Editing a nanobody against a Collinsella PIN domain-containing protein

Target, the PIN domain-containing protein from Collinsella: MYRLLLDTNVLLDFMVPERPESNAAVEVIRRCANGTDTGCVCAGSLKDAYYVACKYLGEQAARDFVRAFLDALNVIALDEATCRIAASSDEPDFEDAIIRATAENMRANLILTRDERAYERSAVRAITPQRFVDLFC

Starting nanobody binder, numbered sequentially along the chain: EVQLVESGGGLVQTGGSLRLSCTASGSINIFFFIGWYRQVPGTQYELVAGIIGGVRIIYEDSVKGRFTISRDNAKNTLYLQMNSLKPEDTGMYYCAGEARGNSPASWGQGTQVTVSS

Computed backbone of the complex, before any changes:
């Protein structure tokens, strides 16, 4: 059992079958839903996935996916303390700094992302959904 | 505990069609994942098609374009429409559902599908 922080792209990969990592994202989220792993997502990532999904799939479909994510994943609120940690971070991208701070604060085992290098400065290891499935499924 | 019961299997010729049904004894909405597996005796179960979170549909590559999964929430029933059947589709077909949390998966008893040349 792993404590996983999923970035926005993992949510988008679940939503869009044509994306290369889509099947791996489905397996990860299915494992989170059935309790094999603990899956978490930042509230900001959920909001961003909704915004993108509205443009791509329409609002009703985007809303339905959000409901599915709420059924499978724990949503981590963004608070002032996390924002202050992120603002003082050596991370060049503020959104990545928020993800890093969140992962470290919740003591995640892994960040799941398509871009492992985005979190190379993090104390929490980042791997792709496909590598997670290959190594642990 | 929600029970799953499959029906609709049988013997058909290559190119034929079958529609499988899986009826739940309670609300089918408790299942985050619900789908169809198949097994030829002596092999591992193979996921054929599934519905995840009520929104994401997946198919095994060899059945894409030929099989259609759907569900009717009012009847608490999952369907698998199988068209253009091939001998390699022969096997025991199981309906399976995974509820949220650490509950074991629910499995039906299976229904035999046999596709003759």
């Amino acid at each position: 059992m792993y404590r996983l922080l999923l970035d926005t792209n993992v949510l988008l990969d679940f939503m869009v079958p044509e994306r290369p990592e889509s099947n791996a994202a489905v397996e990860v989220i299915r494992r989170c839903a059935n309790g094999t792993d603990t899956g978490c997502v930042c509230a900001g990532s959920l909001k961003d996935a909704y915004y993108v999904a509205c443009k791509y799939l329409g609002e009703q479909a985007a809303r339905d996916f959000v409901r599915a994510f709420l059924d499978a994943l724990n949503v981590i609120a963004l608070d002032e303390a996390t924002c202050r940690i992120a603002a003082s971070s050596d991370e060049p991208d503020f959104e990545d700094a928020i993800i890093r701070a969140t992962a470290e604060n919740m003591r995640a085992n892994l960040i799941l992302t398509r871009d492992e290098r985005a979190y190379e400065r993090s104390a929490v290891r980042a791997i792709t959904p496909q590598r997670f499935v290959d190594l642990f499924c | 505990e929600v029970q799953l019961v499959e029906s609709g299997g049988g013997l058909v010729q290559t190119g034929g069609s079958l529609r499988l049904s899986c009826t739940a004894s309670g609300s089918i909405n408790i299942f985050f994942f619900i789908g169809w597996y198949r097994q030829v005796p002596g092999t591992q179960y193979e996921l054929v098609a599934g519905i995840i979170g009520g929104v994401r549909i997946i198919y095994e590559d060899s059945v894409k374009g030929r099989f259609t999964i759907s569900r009717d929430n009012a009847k608490n029933t999952l369907y698998l429409q199988m068209n253009s059947l091939k001998p390699e589709d022969t096997g025991m077909y199981y309906c399976a559902g995974e509820a949220r949390g650490n509950s074991p998966a629910s499995w039906g008893q299976g229904t035999q599908v046999t596709v003759s040349s």

All structures and binding effects here come from computation, not from measurement.

What happens when the starting binder, the first reference, receives F33E in CDR1 and R56F in CDR2?

Result: The predicted effect is strongly negative, and no reliable pose emerges. In the reference, binder F33 rests against target R30. Binder R56 packs on target F14, P17 and V26 while hydrogen bonding to S22 and the F14 backbone. Phenylalanine cannot make those bonds, which may account for part of the loss.

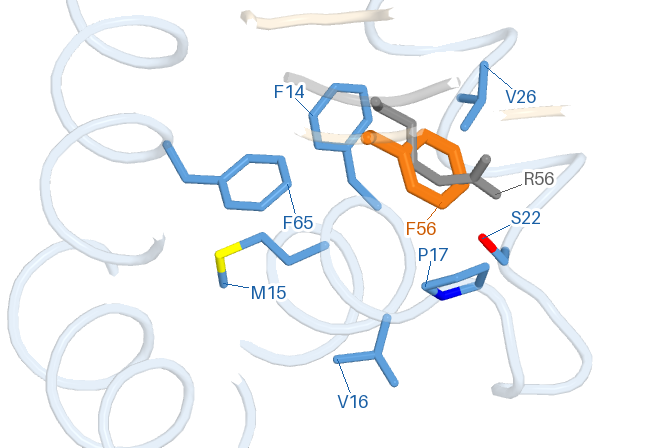
R56F near target F14, P17, S22 and V26, with the old side chain gray, the new one orange and target residues blue. Throughout, dashed lines are the polar contacts of just the one model drawn; the discussion ignores those that don't recur across predictions.

How does a candidate with F32H, V55R and R56F compare?

Result: Again the predicted effect is strongly negative, with no dependable pose. Binder F32 normally covers a largely nonpolar patch of target I29, A33, A68, D71 and A72, and binder V55 lies against target D64 and F65. Polar replacements may suit these spots poorly, but R56F confounds that reading.

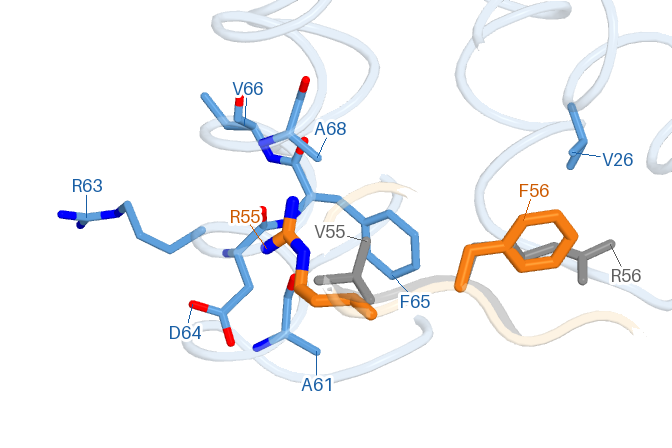
R56F and V55R laid onto the reference pose, near target V26, D64, F65 and A68.

What do I52Y in CDR2 and S103P in CDR3 do together?

Result: The predicted effect is positive. The tyrosine keeps the isoleucine's contacts with target F14 and V26 and also reaches R30, while the proline packs on target N34, where serine had no lasting contact. Binder N102 gains a backbone hydrogen bond with N34. Binder F32 picks up target F14 and R30 but leaves D71, and framework Y37 loses its bond to R30. The broader packing plausibly outweighs these losses. Both edits enter the reference.

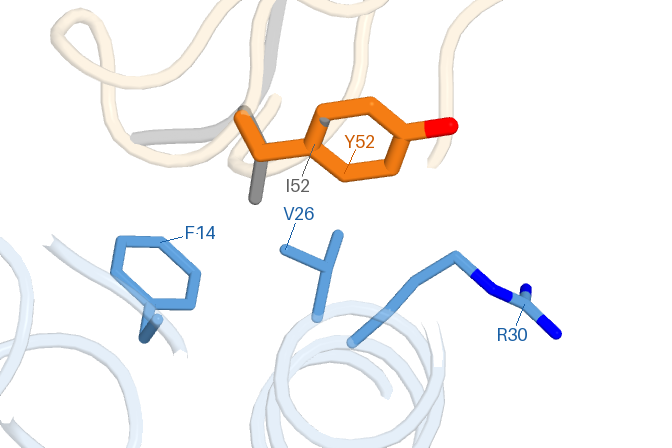
I52Y beside target F14, V26 and R30.

What follows from pairing Y52W with E98S in CDR3?

Result: This pair has a strongly negative predicted effect and cannot be placed with confidence. Binder E98 forms a salt bridge with target R30 and a hydrogen bond with N34. Serine is uncharged and probably too short to substitute, and tryptophan may crowd the space that tyrosine fills.

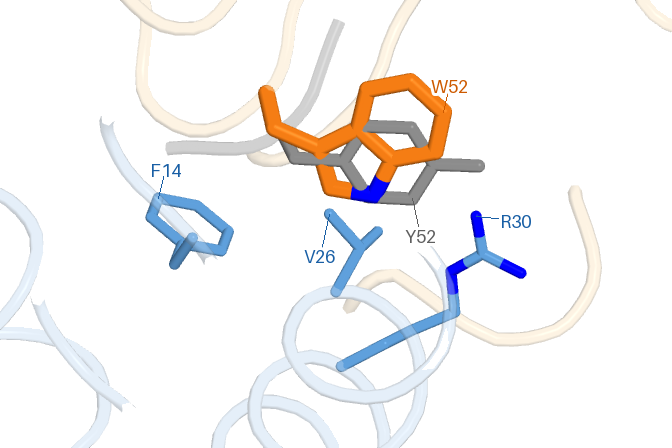
Y52W beside target F14, V26 and R30.

How does CDR2 respond to V55W, R56M and I58L?

Result: The predicted effect is strongly negative, and the pose is uncertain. Methionine lacks the hydrogen-bond donors of binder R56, tryptophan adds bulk where valine meets target D64 and F65, and leucine reshapes the contact with target V26. Any of these could contribute.

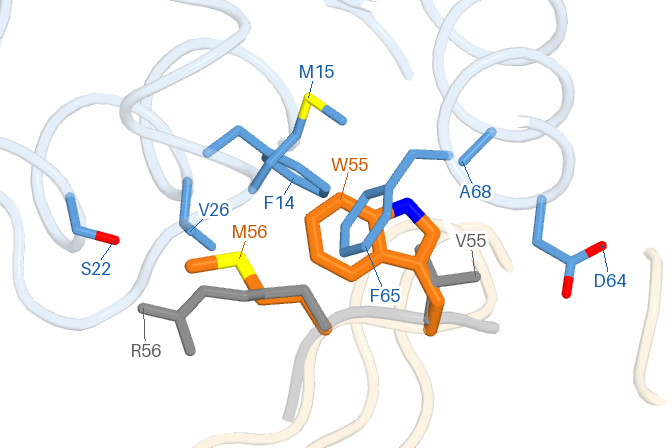
R56M and V55W laid onto the reference pose, near target F14, S22, D64 and F65.

What about F33Y, R56K and G101S?

Result: Here the predicted effect is negative. Binder Y33 still meets target R30, and S101 preserves the glycine's backbone bond to target A33. The lysine retains the bonds to target F14 and S22 and adds one to the V16 backbone, but loses packing on P17. Binder K64 also gains a salt bridge with target E18. With so much preserved, the contacts do not clearly explain the decline.

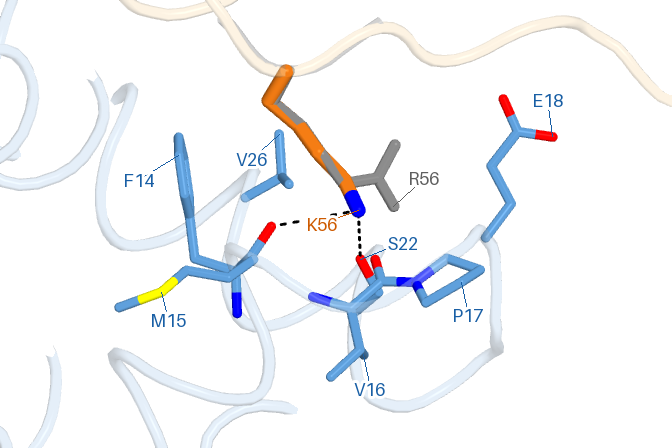
R56K near target F14, V16, P17, S22 and V26.

What is the effect of G53L in CDR2 with R100S in CDR3?

Result: It is predicted to be strongly negative. Binder G53 only grazes target A68, whereas leucine packs on F14, A68 and A72, the very residues that binder F32 now loses. The leucine appears to displace its neighbor. Meanwhile, serine gives up the salt bridge between binder R100 and target D71.

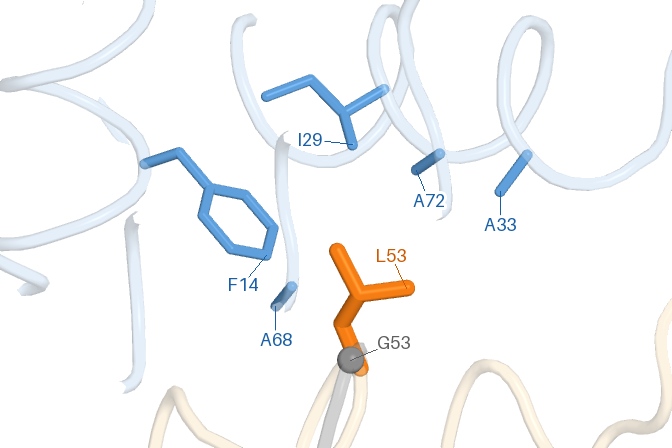
G53L near target F14, A68 and A72.

And with glutamine at both positions, G53Q and R100Q?

Result: The predicted effect is likewise strongly negative. Binder Q53 settles against target F14 and A68, while binder F32 loses A68 and A72 and binder F33 loses R30. Neutral Q100 merely brushes target N34. Crowding and the missing salt bridge are both plausible causes.

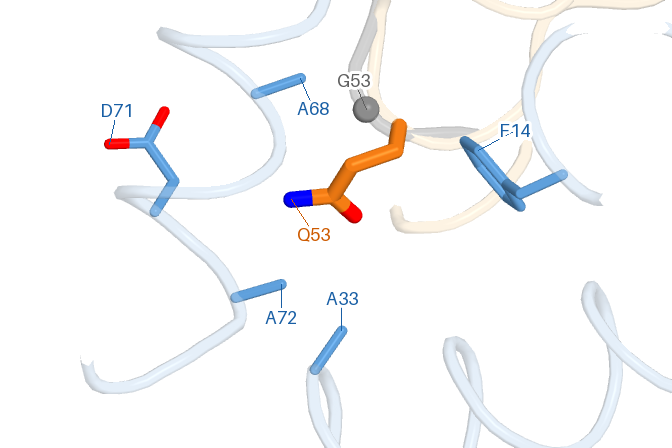
G53Q near target F14, A68 and A72.

How does the combination of R56Y, A99I and R100L fare?

Result: A strongly negative effect is predicted, without a trustworthy pose. The candidate removes both the arginine that bonds to target F14 and S22 and the one that pairs with D71. It also enlarges binder A99, which only skims target A33 and N34. Losing both polar anchors is a likely explanation.

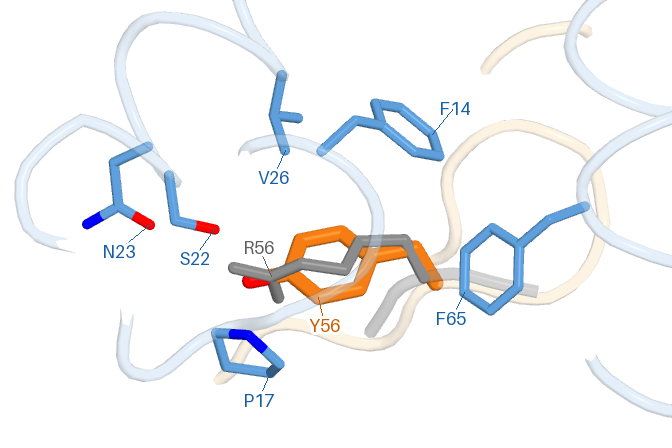
R56Y laid onto the reference pose, near target F14, P17, S22 and V26.

What do Y52F and G53I bring to CDR2?

Result: Their predicted effect is strongly negative. Binder F52 touches the same target residues as tyrosine. I53 packs on target F14, A68, F69 and A72, but binder F32 loses F14, I29 and A68. Since binder R100 is retained this time, the case for crowding at position 53 grows stronger, although Y52F may share responsibility.

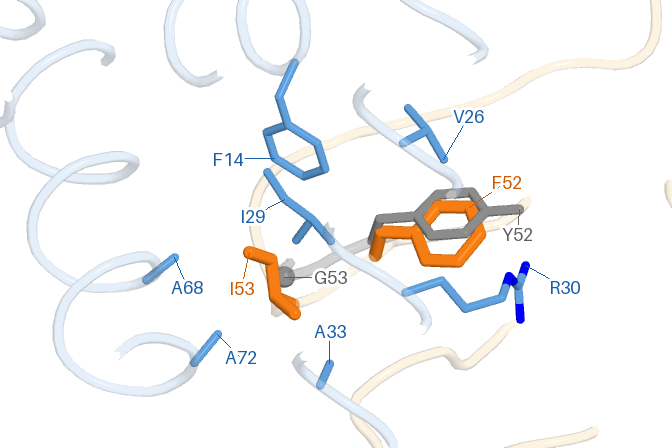
Y52F and G53I near target F14, V26, R30, A68 and A72.

Where do F33G, Y52F and R100S leave the binder?

Result: The predicted effect comes out strongly negative. Binder F52 again keeps its contacts, but glycine leaves target R30 and serine cannot form the salt bridge with D71. Binder N102 and P103 both let go of target N34. Framework Y37 regains its bond to R30, apparently too little to compensate.

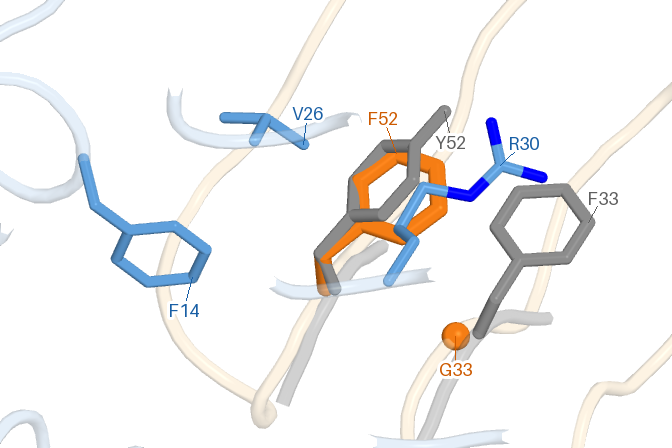
Y52F and F33G near target F14, V26 and R30.

What happens with G53D and N102P?

Result: These edits give a strongly negative predicted effect and no reliable pose. Aspartate puts a negative charge near target A68 and the acidic D71. Proline lacks a backbone NH and restricts the loop, so it may disrupt the backbone bond from binder position 102 to target N34.

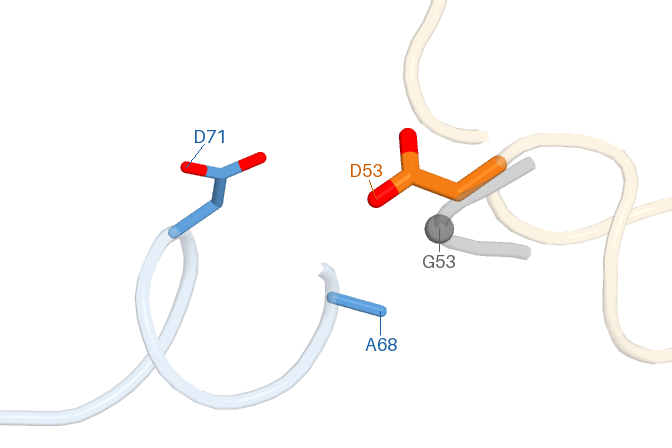
G53D near target A68 and D71.

How do N29S, F32W and F33M in CDR1 compare with the reference?

Result: The predicted effect is positive. Binder W32 keeps the packing on target F14, I29, R30, A33 and A72, reaches D71, and hydrogen bonds to the A68 backbone through a ring NH that phenylalanine lacks. Binder M33 maintains the contact with R30, and binder position 29 has no persistent contact before or after. Tryptophan is the likeliest contributor, though it is not tested alone. All three edits are carried forward.

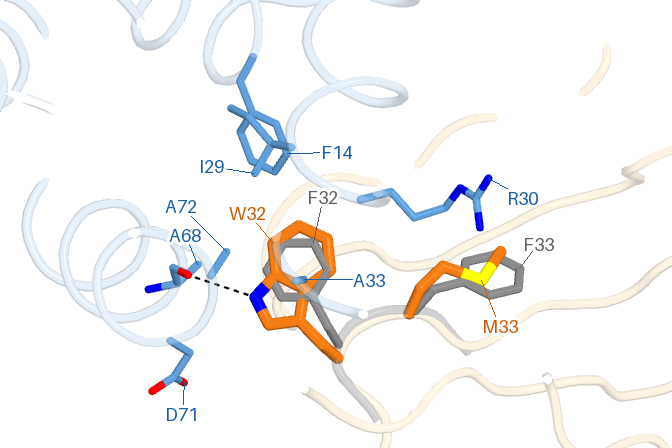
F32W and F33M near target F14, I29, R30, A68 and D71.

What does G53L do in this reference, together with R100G?

Result: Once more the predicted effect is strongly negative. Leucine occupies target F14, A68 and A72, and binder W32 loses F14, I29 and its bond to A68. Glycine abandons the salt bridge with target D71. Positions 53 and 32 of the binder seem to compete for the same surface.

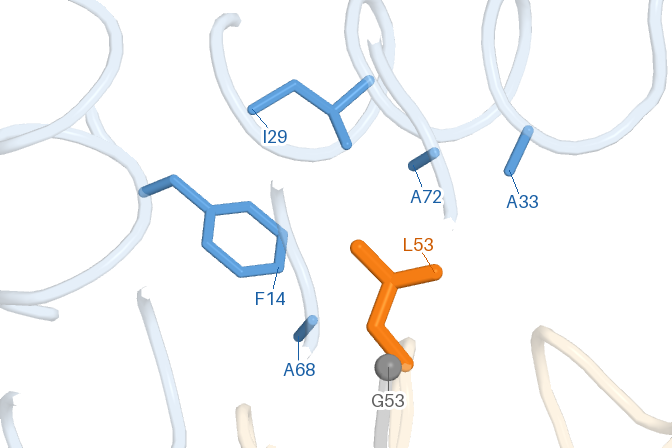
G53L near target F14, I29, A68 and A72.

What comes of W32F with Y52V?

Result: For this pair the predicted effect is negative. Binder F32 lacks the bond to target A68 and no longer reaches F14 or R30. Valine holds target F14 and V26 but falls short of R30. Binder E98 and P103 also lose packing, although Y37 bonds to R30 again. This suggests that the larger rings cover the surface better.

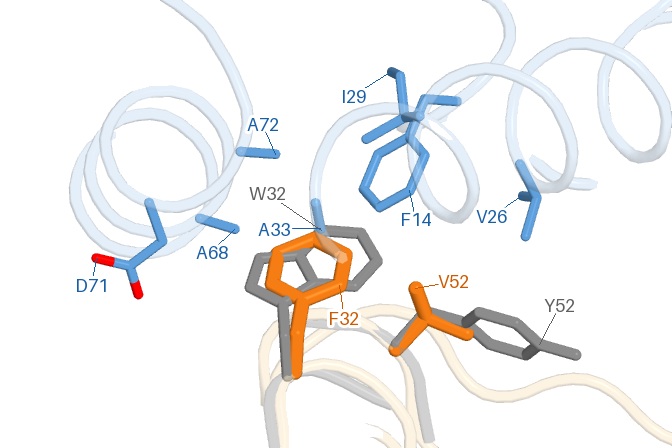
W32F and Y52V near target F14, V26, I29 and A68.

What about I58V in CDR2 with P104D in CDR3?

Result: A positive effect is predicted. The shorter valine only grazes target V26, on which isoleucine packs, and binder position 104 makes no lasting contact as either residue. The contacts do not explain the gain. Both edits join the reference.

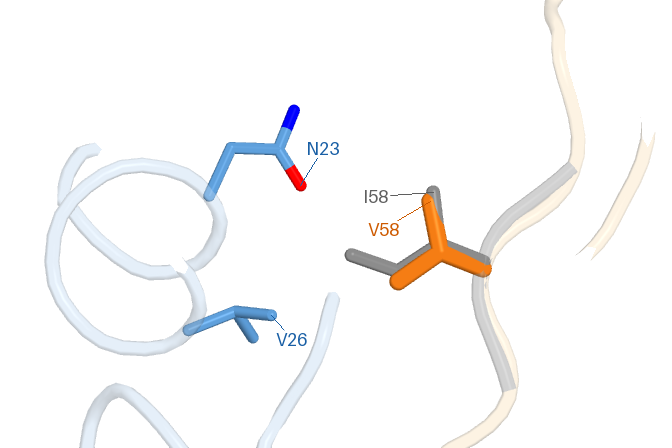
I58V near target N23 and V26.

How do W32I and N102W affect the binder?

Result: The predicted effect is strongly negative, and no dependable pose is found. Isoleucine has neither the broad ring of binder W32 nor a side-chain donor for target A68. A bulky residue at binder position 102 may also disturb the backbone bond with target N34.

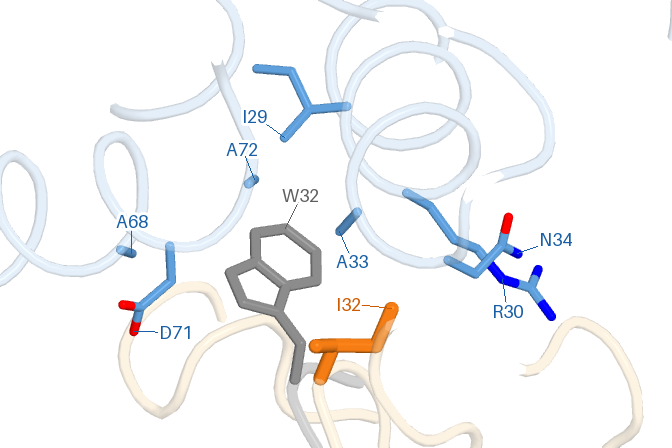
W32I near target I29, R30, A33, A68 and A72.

The best design overall carries N29S, F32W, F33M, I52Y, I58V, S103P and P104D. It has a confidently modelled interface and a strongly positive predicted effect relative to the start.

Final binder: EVQLVESGGGLVQTGGSLRLSCTASGSISIFWMIGWYRQVPGTQYELVAGIYGGVRIVYEDSVKGRFTISRDNAKNTLYLQMNSLKPEDTGMYYCAGEARGNPDASWGQGTQVTVSS

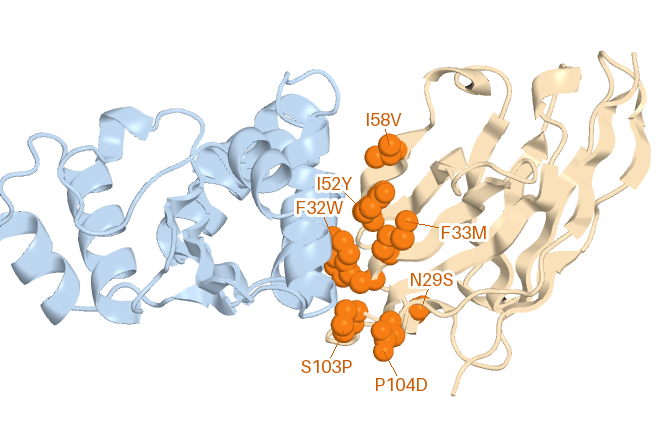
The final complex, with the target pale blue, the binder pale orange and side chains that differ from the start as orange spheres.

For this mostly helical site, the predictions favor large aromatic residues framed by polar anchors, with the caution that every edit is tested in combination. Binder position 32 does best with tryptophan, which covers the patch around target I29, A33 and A72 and bonds to the A68 backbone. Tyrosine at binder position 52 spans target F14, V26 and R30. Methionine or phenylalanine at binder position 33 packs on R30, and a compact valine at 55 meets target D64 and F65.

The favored anchors are binder R56 for target F14 and S22, binder E98 for target R30 and N34, and binder R100 for target D71. Binder G101 and N102 hold target A33 and N34 through backbone bonds, with P103 packing alongside. The predictions argue against replacing the three charged anchors, shrinking the rings at binder positions 32 and 52, or adding a side chain at 53, where new contacts tend to come at the expense of position 32.